The surface covered by this nanobody is a helical patch on small ribosomal subunit protein bS20 from an Omnitrophica bacterium, where arginines and lysines lie among polar and hydrophobic side chains. All structures and binding effects described here are computed rather than measured, so they may be mistaken.

The target sequence is MPIKKSALKRMRSDKVRHQSNLSIKNDIKTRVKNLKGLILEKKADQARSALRDVISRLNKAAQKRVMHKNKASRTISRLTKAVSKSGTA

The starting nanobody sequence is QVQLVESGGGLVQAGGSLRLSCAASRSIANIIFMGWYRQAPGKQRELVADITKDGNPRYADSVKGRFTIARDNAKNTAYLQMNSLKPEDTAVYYCNAGSTAGYEGDLWGQGTQVTVSS

In silico complex, binder last:
């Protein structure tokens, strides 16, 4: 049975959206990993700048509904506490 | 949606002072940091200063000793006192804030022009 033109268009659109969501999630995962590395190395200024970028991307991901807003908020809170601890000398 | 309202820019002679204000449109108890970036024509936006919820400030090297950032959590407002202004401080200054509350997107002001004449 041949796939209808409308069904084929939807299949391609779903694939593009899925790949875009994966790219966003993977980028965030990479940036969080880098931030955690800066925290471990006690690079407080760099960690604070990286935290700002991670917060921006998490909030954008929640706005696009790539991630639930509650998960984004919890992640931001945990990372913020970790950065604050590493900045205390 | 929370919005940042900026004020305090303008034209000033070298050596003069300005104070920028940035107020949130409603209560944002979850704002982790507030600060300013600036962008001069043809240049990338750069951090000027930011301050954490706990009052821990950070400054760009180019403004240390001349600019002071402060935060009034009760008023949801940040202030940037800019002293000993130089022509190279001329830029559009953008307020920025980071939040844990899951507010949508980045919180940015519309920008305010600061022009320092020699």
């Amino acid at each position: 049975m041949p796939i209808k033109k409308s069904a084929l268009k939807r299949m391609r659109s779903d694939k593009v959206r899925h790949q875009s969501n994966l790219s966003i999630k993977n980028d965030i995962k990479t940036r969080v990993k880098n931030l955690k590395g800066l925290i471990l190395e006690k690079k407080a200024d760099q960690a604070r700048s990286a935290l700002r970028d991670v917060i921006s991307r998490l909030n954008k991901a929640a706005q696009k509904r790539v991630m639930h807003k509650n998960k984004a908020s919890r992640t931001i809170s945990r990372l913020t506490k970790a950065v604050s601890k590493s900045g205390t000398a | 949606q929370v919005q940042l309202v900026e004020s305090g820019g303008g034209l000033v002679q070298a050596g003069g002072s300005l104070r920028l204000s940035c107020a949130a449109s409603r209560s944002i108890a979850n704002i982790i940091f507030m600060g300013w970036y600036r962008q001069a024509p043809g240049k990338q936006r750069e951090l000027v200063a930011d301050i954490t919820k706990d009052g821990n400030p950070r400054y760009a090297d180019s403004v240390k000793g001349r600019f002071t950032i402060a935060r009034d959590n009760a008023k949801n407002t940040a202030y940037l006192q800019m002293n000993s202004l130089k022509p190279e401080d001329t830029a559009v200054y953008y307020c920025n804030a980071g939040s844990t509350a899951g507010y949508e997107g980045d919180l940015w002001g519309q920008g305010t022009q600061v022009t320092v004449s020699s």

Residues are numbered sequentially along each chain, not by an antibody scheme. Every mutation is in the binder, and each mutant is compared with the parent sequence, the best design up to that point.

What happens when F33->I in CDR1 is combined with T100->N in CDR3? Predicted binding is stronger, and both mutations enter the parent sequence. The starting nanobody has no reliable placement on the target, whereas the mutant sets I33 at the fringe of target R48, L51 and R52, and its N100 hydrogen-bonds to target S73. An amide suits a serine neighbor, but either mutation could account for the gain.

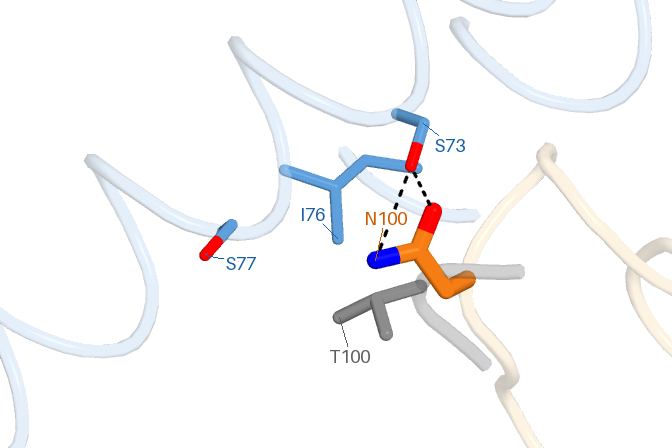
T100->N is shown near target S73, I76 and S77, with the old side chain gray, the new one orange and target residues blue. Throughout, dashed lines are the polar contacts of just the one model drawn; a bond that most other predictions lack is treated as absent in the text.

How does the binder fare with D50->S in CDR2 and A101->H in CDR3? It is predicted to bind far worse, and the pair is dropped. In the parent sequence, D50 forms a salt bridge with target R48, while A101 rests against target A72 and makes a backbone hydrogen bond to target N59. The mutant cannot be placed with confidence, perhaps because serine lacks the charge, because histidine needs more room, or both.

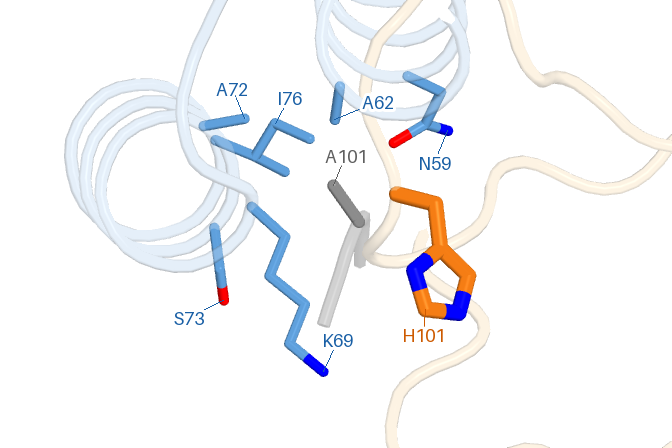
A101->H is overlaid on the parent's pose near target N59, K69 and A72.

What does R58->Y in CDR2 do on its own? The modelled interface improves, and the tyrosine is kept. The arginine makes a salt bridge with target D45 and a hydrogen bond to target S49, but it also holds a positive charge close to target R48. Tyrosine lies against target A44, D45 and R48 and hydrogen-bonds to that aspartate, so it probably relieves repulsion while preserving contact. Elsewhere, binder D50 gains a salt bridge with target R52, although binder D106 loses its hydrogen bond to target S56.

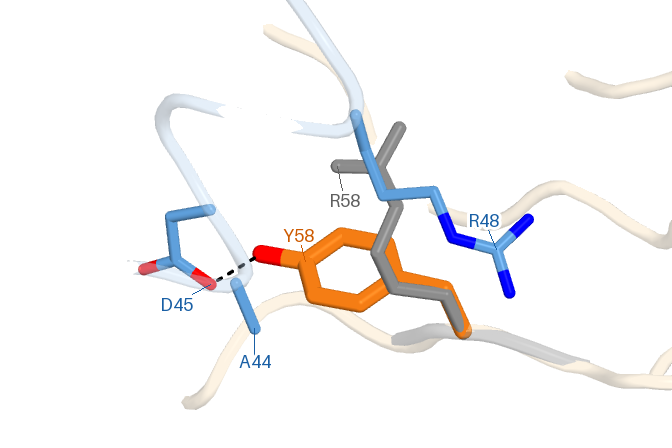
R58->Y is shown with target A44, D45 and R48, the old binder laid onto the new pose.

What follows from P57->E in CDR2 together with A101->S and E104->Y in CDR3? Predicted affinity increases, so all three are carried forward. Binder position 57 only grazes target R48 before and after, position 101 stays marginal near target K69, and Y104 brushes target N59 and Q63 where the glutamate has no lasting contact. Such faint contacts do not explain the gain.

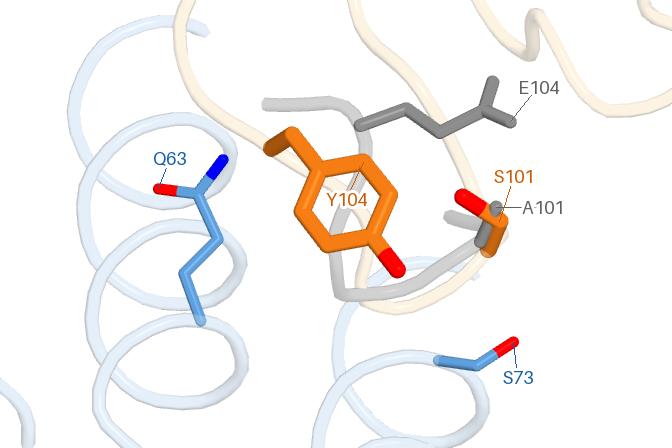
A101->S and E104->Y appear with target Q63 and S73.

How does a mutant with N56->S and Y58->Q in CDR2 and G102->P in CDR3 compare? Its predicted binding is much weaker, and the parent sequence stands. Binder S56 retains hydrogen bonding to target R48, and P102 trades a backbone hydrogen bond to target N59 for packing against target N59 and A62. Binder Q58 still meets target R48 but gives up the tyrosine's contacts with target A44 and D45. Losing the ring is a plausible cause, though this mutant alone cannot establish it.

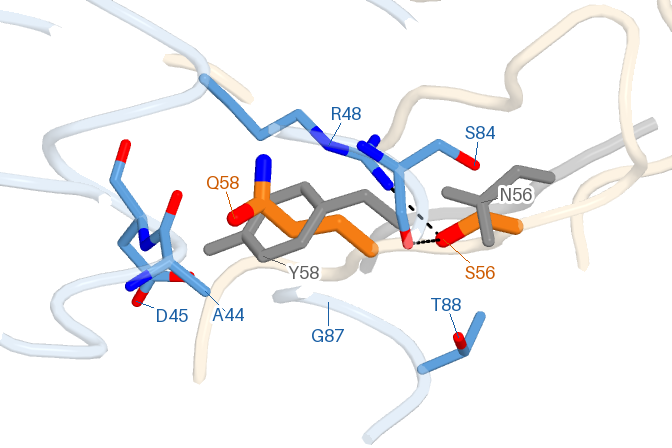
Y58->Q and N56->S are shown with target A44, D45, R48 and S84.

What is the effect of I32->V in CDR1? Predicted affinity is about the same, and the mutation is not adopted here. Valine is one carbon smaller than isoleucine yet still rests on target T80, which suggests that the extra carbon is dispensable. Binder T52 and N56 gain hydrogen bonds to target S84, and binder N100 exchanges one with target S73 for one with target S77.

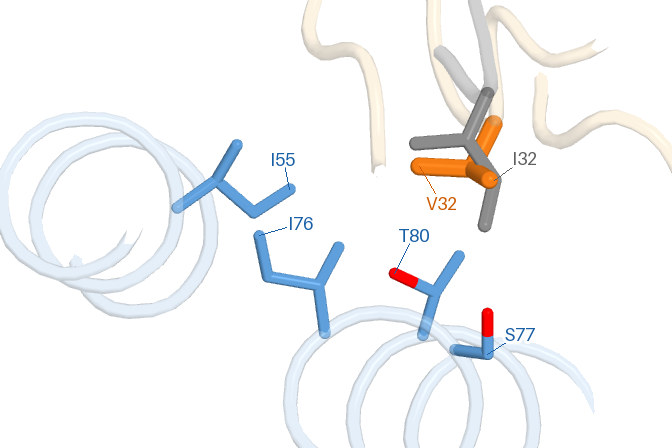
I32->V is drawn among target I55, I76, S77 and T80.

What if Y58->E in CDR2 accompanies N96->S and Y104->F in CDR3? The modelled interface deteriorates sharply, and none is kept. With no dependable placement for the mutant, only the parent's contacts offer clues: Y58 covers target A44, D45 and R48, N96 hydrogen-bonds to target R52, and Y104 is peripheral. Glutamate might be repelled by target D45, and serine might be too short to reach target R52, but the effects cannot be separated.

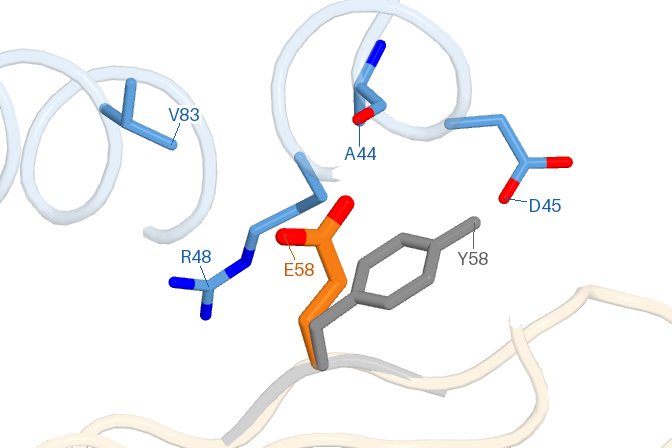
Y58->E is superimposed on the parent's pose beside target A44, D45 and R48.

Where does pairing T52->F with Y58->I, both in CDR2, lead? Predicted affinity decreases greatly, and the pair is set aside. In the parent sequence, T52 leans on target T80 and Y58 spreads across target A44, D45 and R48, while the mutant has no trustworthy bound arrangement. Phenylalanine adds bulk, and isoleucine replaces a flat ring with a branched chain that cannot hydrogen-bond. This pair alone does not reveal which matters.

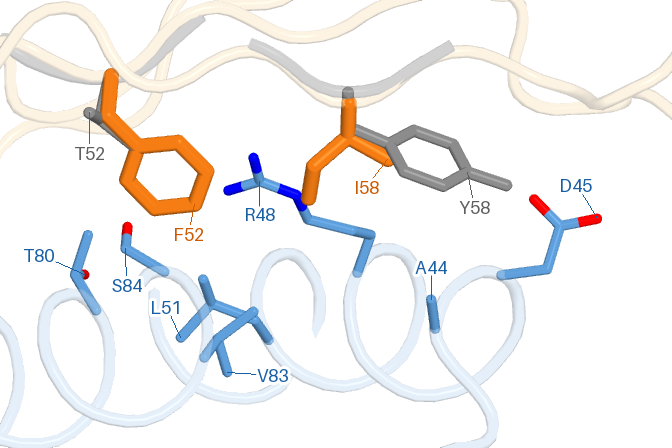
Y58->I and T52->F are laid onto the parent's pose near target D45, R48, T80 and S84.

What comes of D50->N in CDR2 with N100->F and Y104->W in CDR3? This mutant is predicted to bind much worse and is discarded. Its position on the target is uncertain. Asparagine removes the charge that binder D50 offers target R48, and phenylalanine cannot reproduce the side-chain hydrogen bond from binder N100 to target S73. Either loss could matter, as could a larger ring at binder position 104, which in the parent only skims target N59 and Q63.

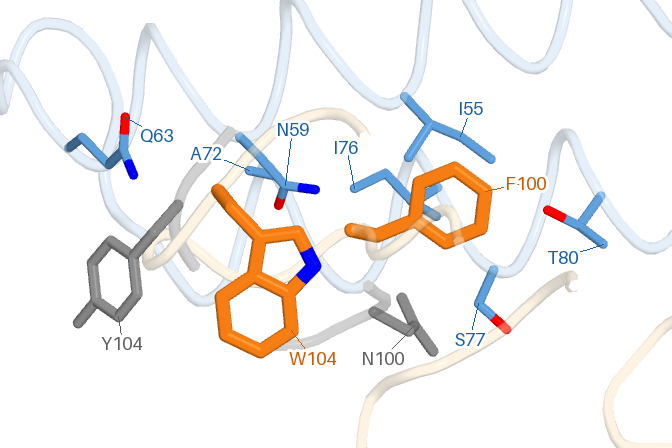
N100->F and Y104->W are overlaid on the parent's pose with target N59, Q63, I76 and S77.

How does the interface respond to G98->Y in CDR3? Predicted binding is far weaker, so glycine stays. Glycine hardly reaches target I55, whereas tyrosine presses against target I55 and I76. However, binder S99 and G102 lose their backbone hydrogen bonds to target N59, and binder N100 comes away from target I76. The ring appears to gain its hydrophobic contact by displacing the rest of the loop.

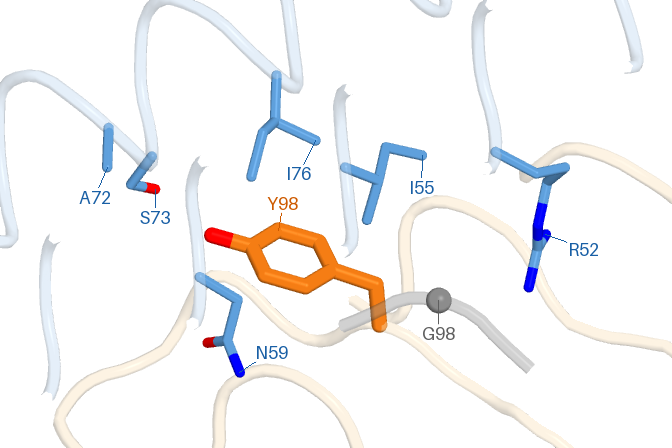
G98->Y is shown among target R52, I55, N59 and I76.

What does T52->F in CDR2 do when made alone? Predicted binding is essentially unchanged, and the parent sequence keeps threonine. Phenylalanine extends the contact from target T80 to target R48, L51, V83 and S84. Binder D54 also gains a hydrogen bond to target S84, while binder Y58 loses its bond to target D45. Since the bulk is tolerated, the large loss in the earlier pair points to Y58->I, at least alongside F52.

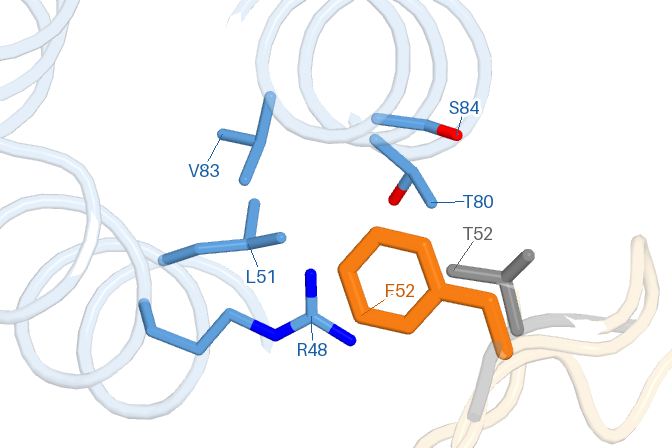
T52->F appears with target R48, L51, T80, V83 and S84.

What results from N56->A in CDR2 plus Y103->T in CDR3? The modelled interface deteriorates, and neither is retained. Alanine still touches target S84 but cannot supply the asparagine's hydrogen bond to target R48. Binder position 103 has only glancing contact with target N59 and Q63 either way, so the missing bond is the likelier explanation, though it is not tested alone.

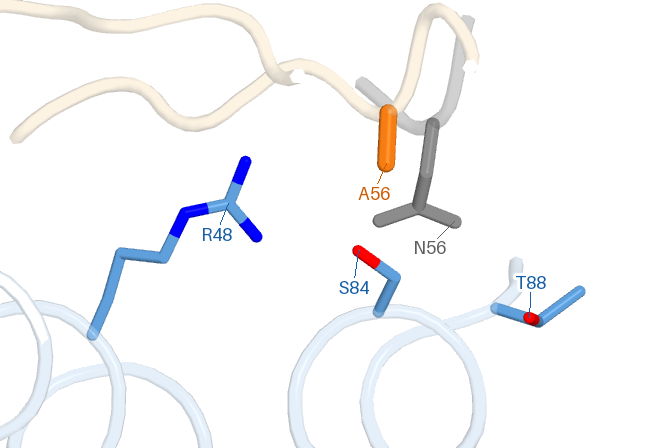
N56->A is drawn beside target R48, S84 and T88.

How do Y58->N in CDR2 and D106->N in CDR3 perform together? Predicted affinity decreases, leaving the parent sequence in place. Binder N58 preserves a hydrogen bond to target D45 and contact with target R48, but it covers less surface than tyrosine. Binder N106 remains against target S56 while losing the aspartate's hydrogen bond to that serine and its salt bridge with target R52. Both reduced packing and lost charge pairing may contribute.

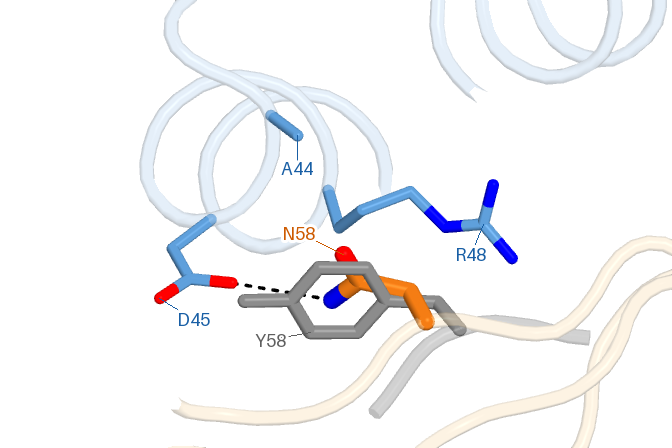
Y58->N is shown against target A44, D45 and R48.

What about Y58->L in CDR2 with Y104->L in CDR3? The mutant is predicted to bind worse and is not carried forward. Binder L58 meets target A44, D45 and R48 as tyrosine does, but without the hydrogen bond, while L104 gains a backbone hydrogen bond to target N59. Among other shifts, binder framework residue L47 loses contact with target R48, and binder N100 loses a hydrogen bond to target S73. Leucine may be an imperfect substitute for the ring at 58, although the two mutations are not separated.

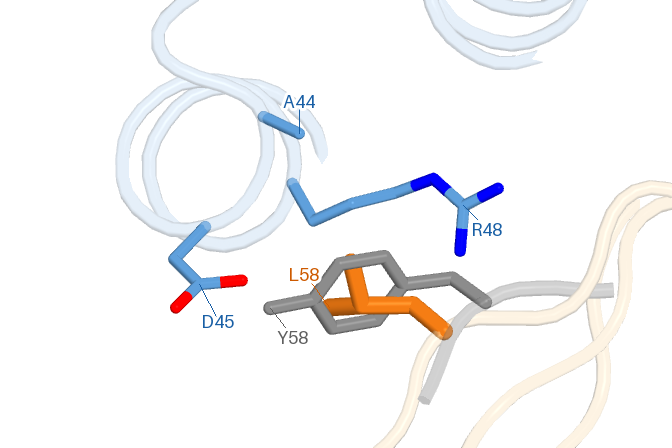
Y58->L appears next to target A44, D45 and R48.

What happens when I32->V in CDR1, N56->S in CDR2 and G102->P in CDR3 come together? Predicted binding is stronger, and this mutant becomes the parent sequence. Binder V32 stays on target T80, and binder S56 hydrogen-bonds to the backbone of target S84 as well as to target R48. Binder P102 replaces glycine's backbone bond to target N59 with one to target Q63 and nestles against target N59 and A62, possibly stiffening the loop. Binder T52 also gains contact with target S84.

The serine and proline also occur in the much poorer mutant carrying Y58->Q. Because I32->V is neutral alone, that comparison implicates the glutamine. Binder Y58 loses its hydrogen bond to target D45 here, which suggests that its ring matters more than that bond.

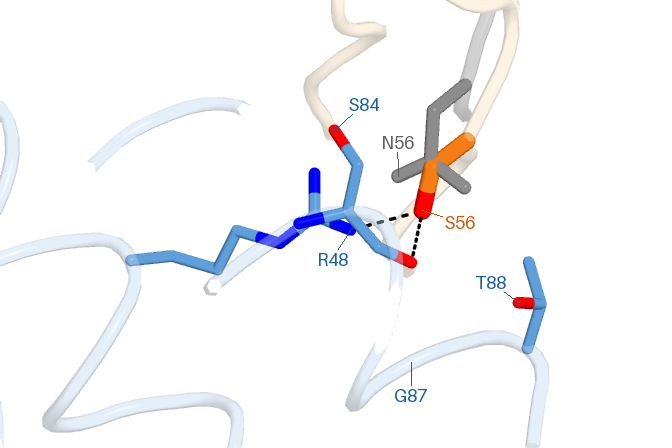
N56->S is shown with target R48, S84, G87 and T88.

How does the binder take to T52->K in CDR2 and G105->R in CDR3? Its predicted affinity decreases steeply, and both are rejected. In the parent sequence, T52 fits against target T80 and S84 and hydrogen-bonds to the latter, while G105 just reaches target Q63. No reliable complex emerges for the mutant. Long, positive side chains probably suit this basic surface poorly, though losing glycine's flexibility could also matter.

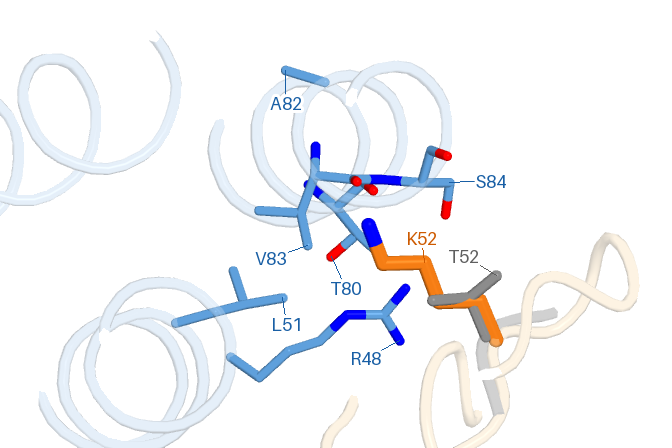
T52->K is superimposed on the parent's pose near target R48, L51, T80 and S84.

What is the outcome of S56->D in CDR2 with N96->K and Y103->H in CDR3? The modelled interface deteriorates severely, so the parent sequence is unchanged. Binder D56 gains a salt bridge with target R48 but loses serine's bond to the backbone of target S84. Binder K96 puts a positive charge beside target R52, where asparagine makes a hydrogen bond, and H103 lacks tyrosine's contact with target K69. Repulsion at binder position 96 is a reasonable suspect among several, since binder D106 also loses a salt bridge with target K60.

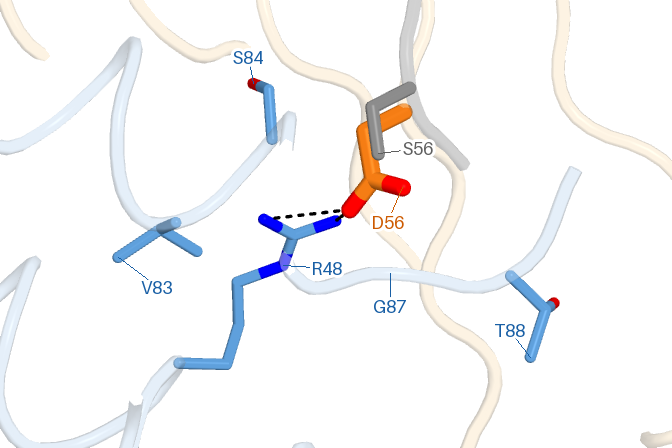
S56->D is drawn with target R48, V83 and S84.

What does the single mutation D50->A in CDR2 do? Predicted binding is much weaker, and the aspartate stays. Binder D50 lies against target R48 and forms a salt bridge with it, whereas the alanine mutant has no convincing placement. Together with the earlier mutants containing serine or asparagine here, this suggests that the negative charge helps anchor the complex.

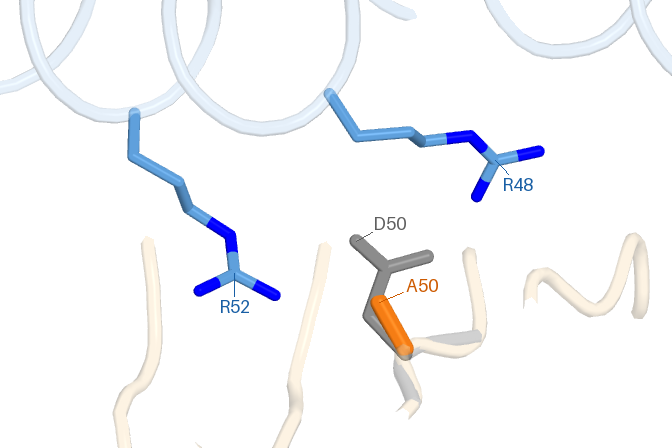
D50->A is overlaid on the parent's pose beside target R48 and R52.

The best design overall carries I32->V, F33->I, N56->S, P57->E, R58->Y, T100->N, A101->S, G102->P and E104->Y. It is predicted to bind far better than the starting nanobody, with moderate confidence in its modelled interface.

Its sequence is QVQLVESGGGLVQAGGSLRLSCAASRSIANIVIMGWYRQAPGKQRELVADITKDGSEYYADSVKGRFTIARDNAKNTAYLQMNSLKPEDTAVYYCNAGSNSPYYGDLWGQGTQVTVSS

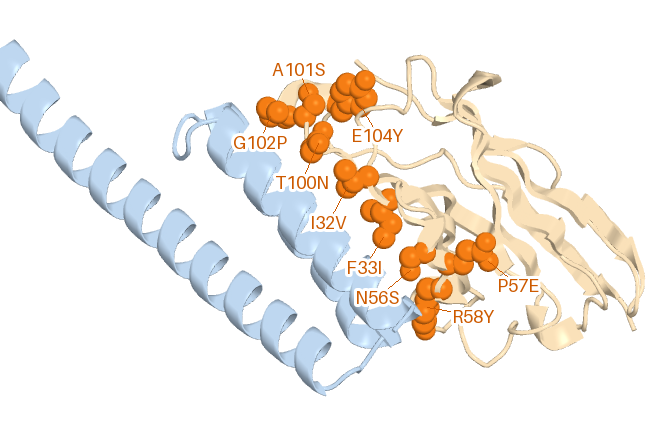
The whole final complex shows the target in pale blue and the binder in pale orange, with side chains that differ from the start as orange spheres.

The predictions favor a binder that surrounds target R48 with an aspartate at 50 for charge pairing, a tyrosine at 58 for broad packing and a small hydrogen-bonding residue such as serine at 56. The evidence is firmest for 50 and 58, both tested by single mutations. Near target T80 there is more freedom, with valine or isoleucine tolerated at binder position 32 and threonine or phenylalanine at 52.

In CDR3, the predictions favor glycine at 98 and, less certainly because the evidence comes from combined mutations, asparagine at 96 for target R52, asparagine at 100 for target S73 and S77, proline at 102 against target N59 and A62, and aspartate at 106 near target S56 and K60. They argue against removing the binder's acidic contacts, replacing the tyrosine at 58, adding positive charge near the target's arginines, or filling position 98 with bulk at the expense of the loop's backbone hydrogen bonds.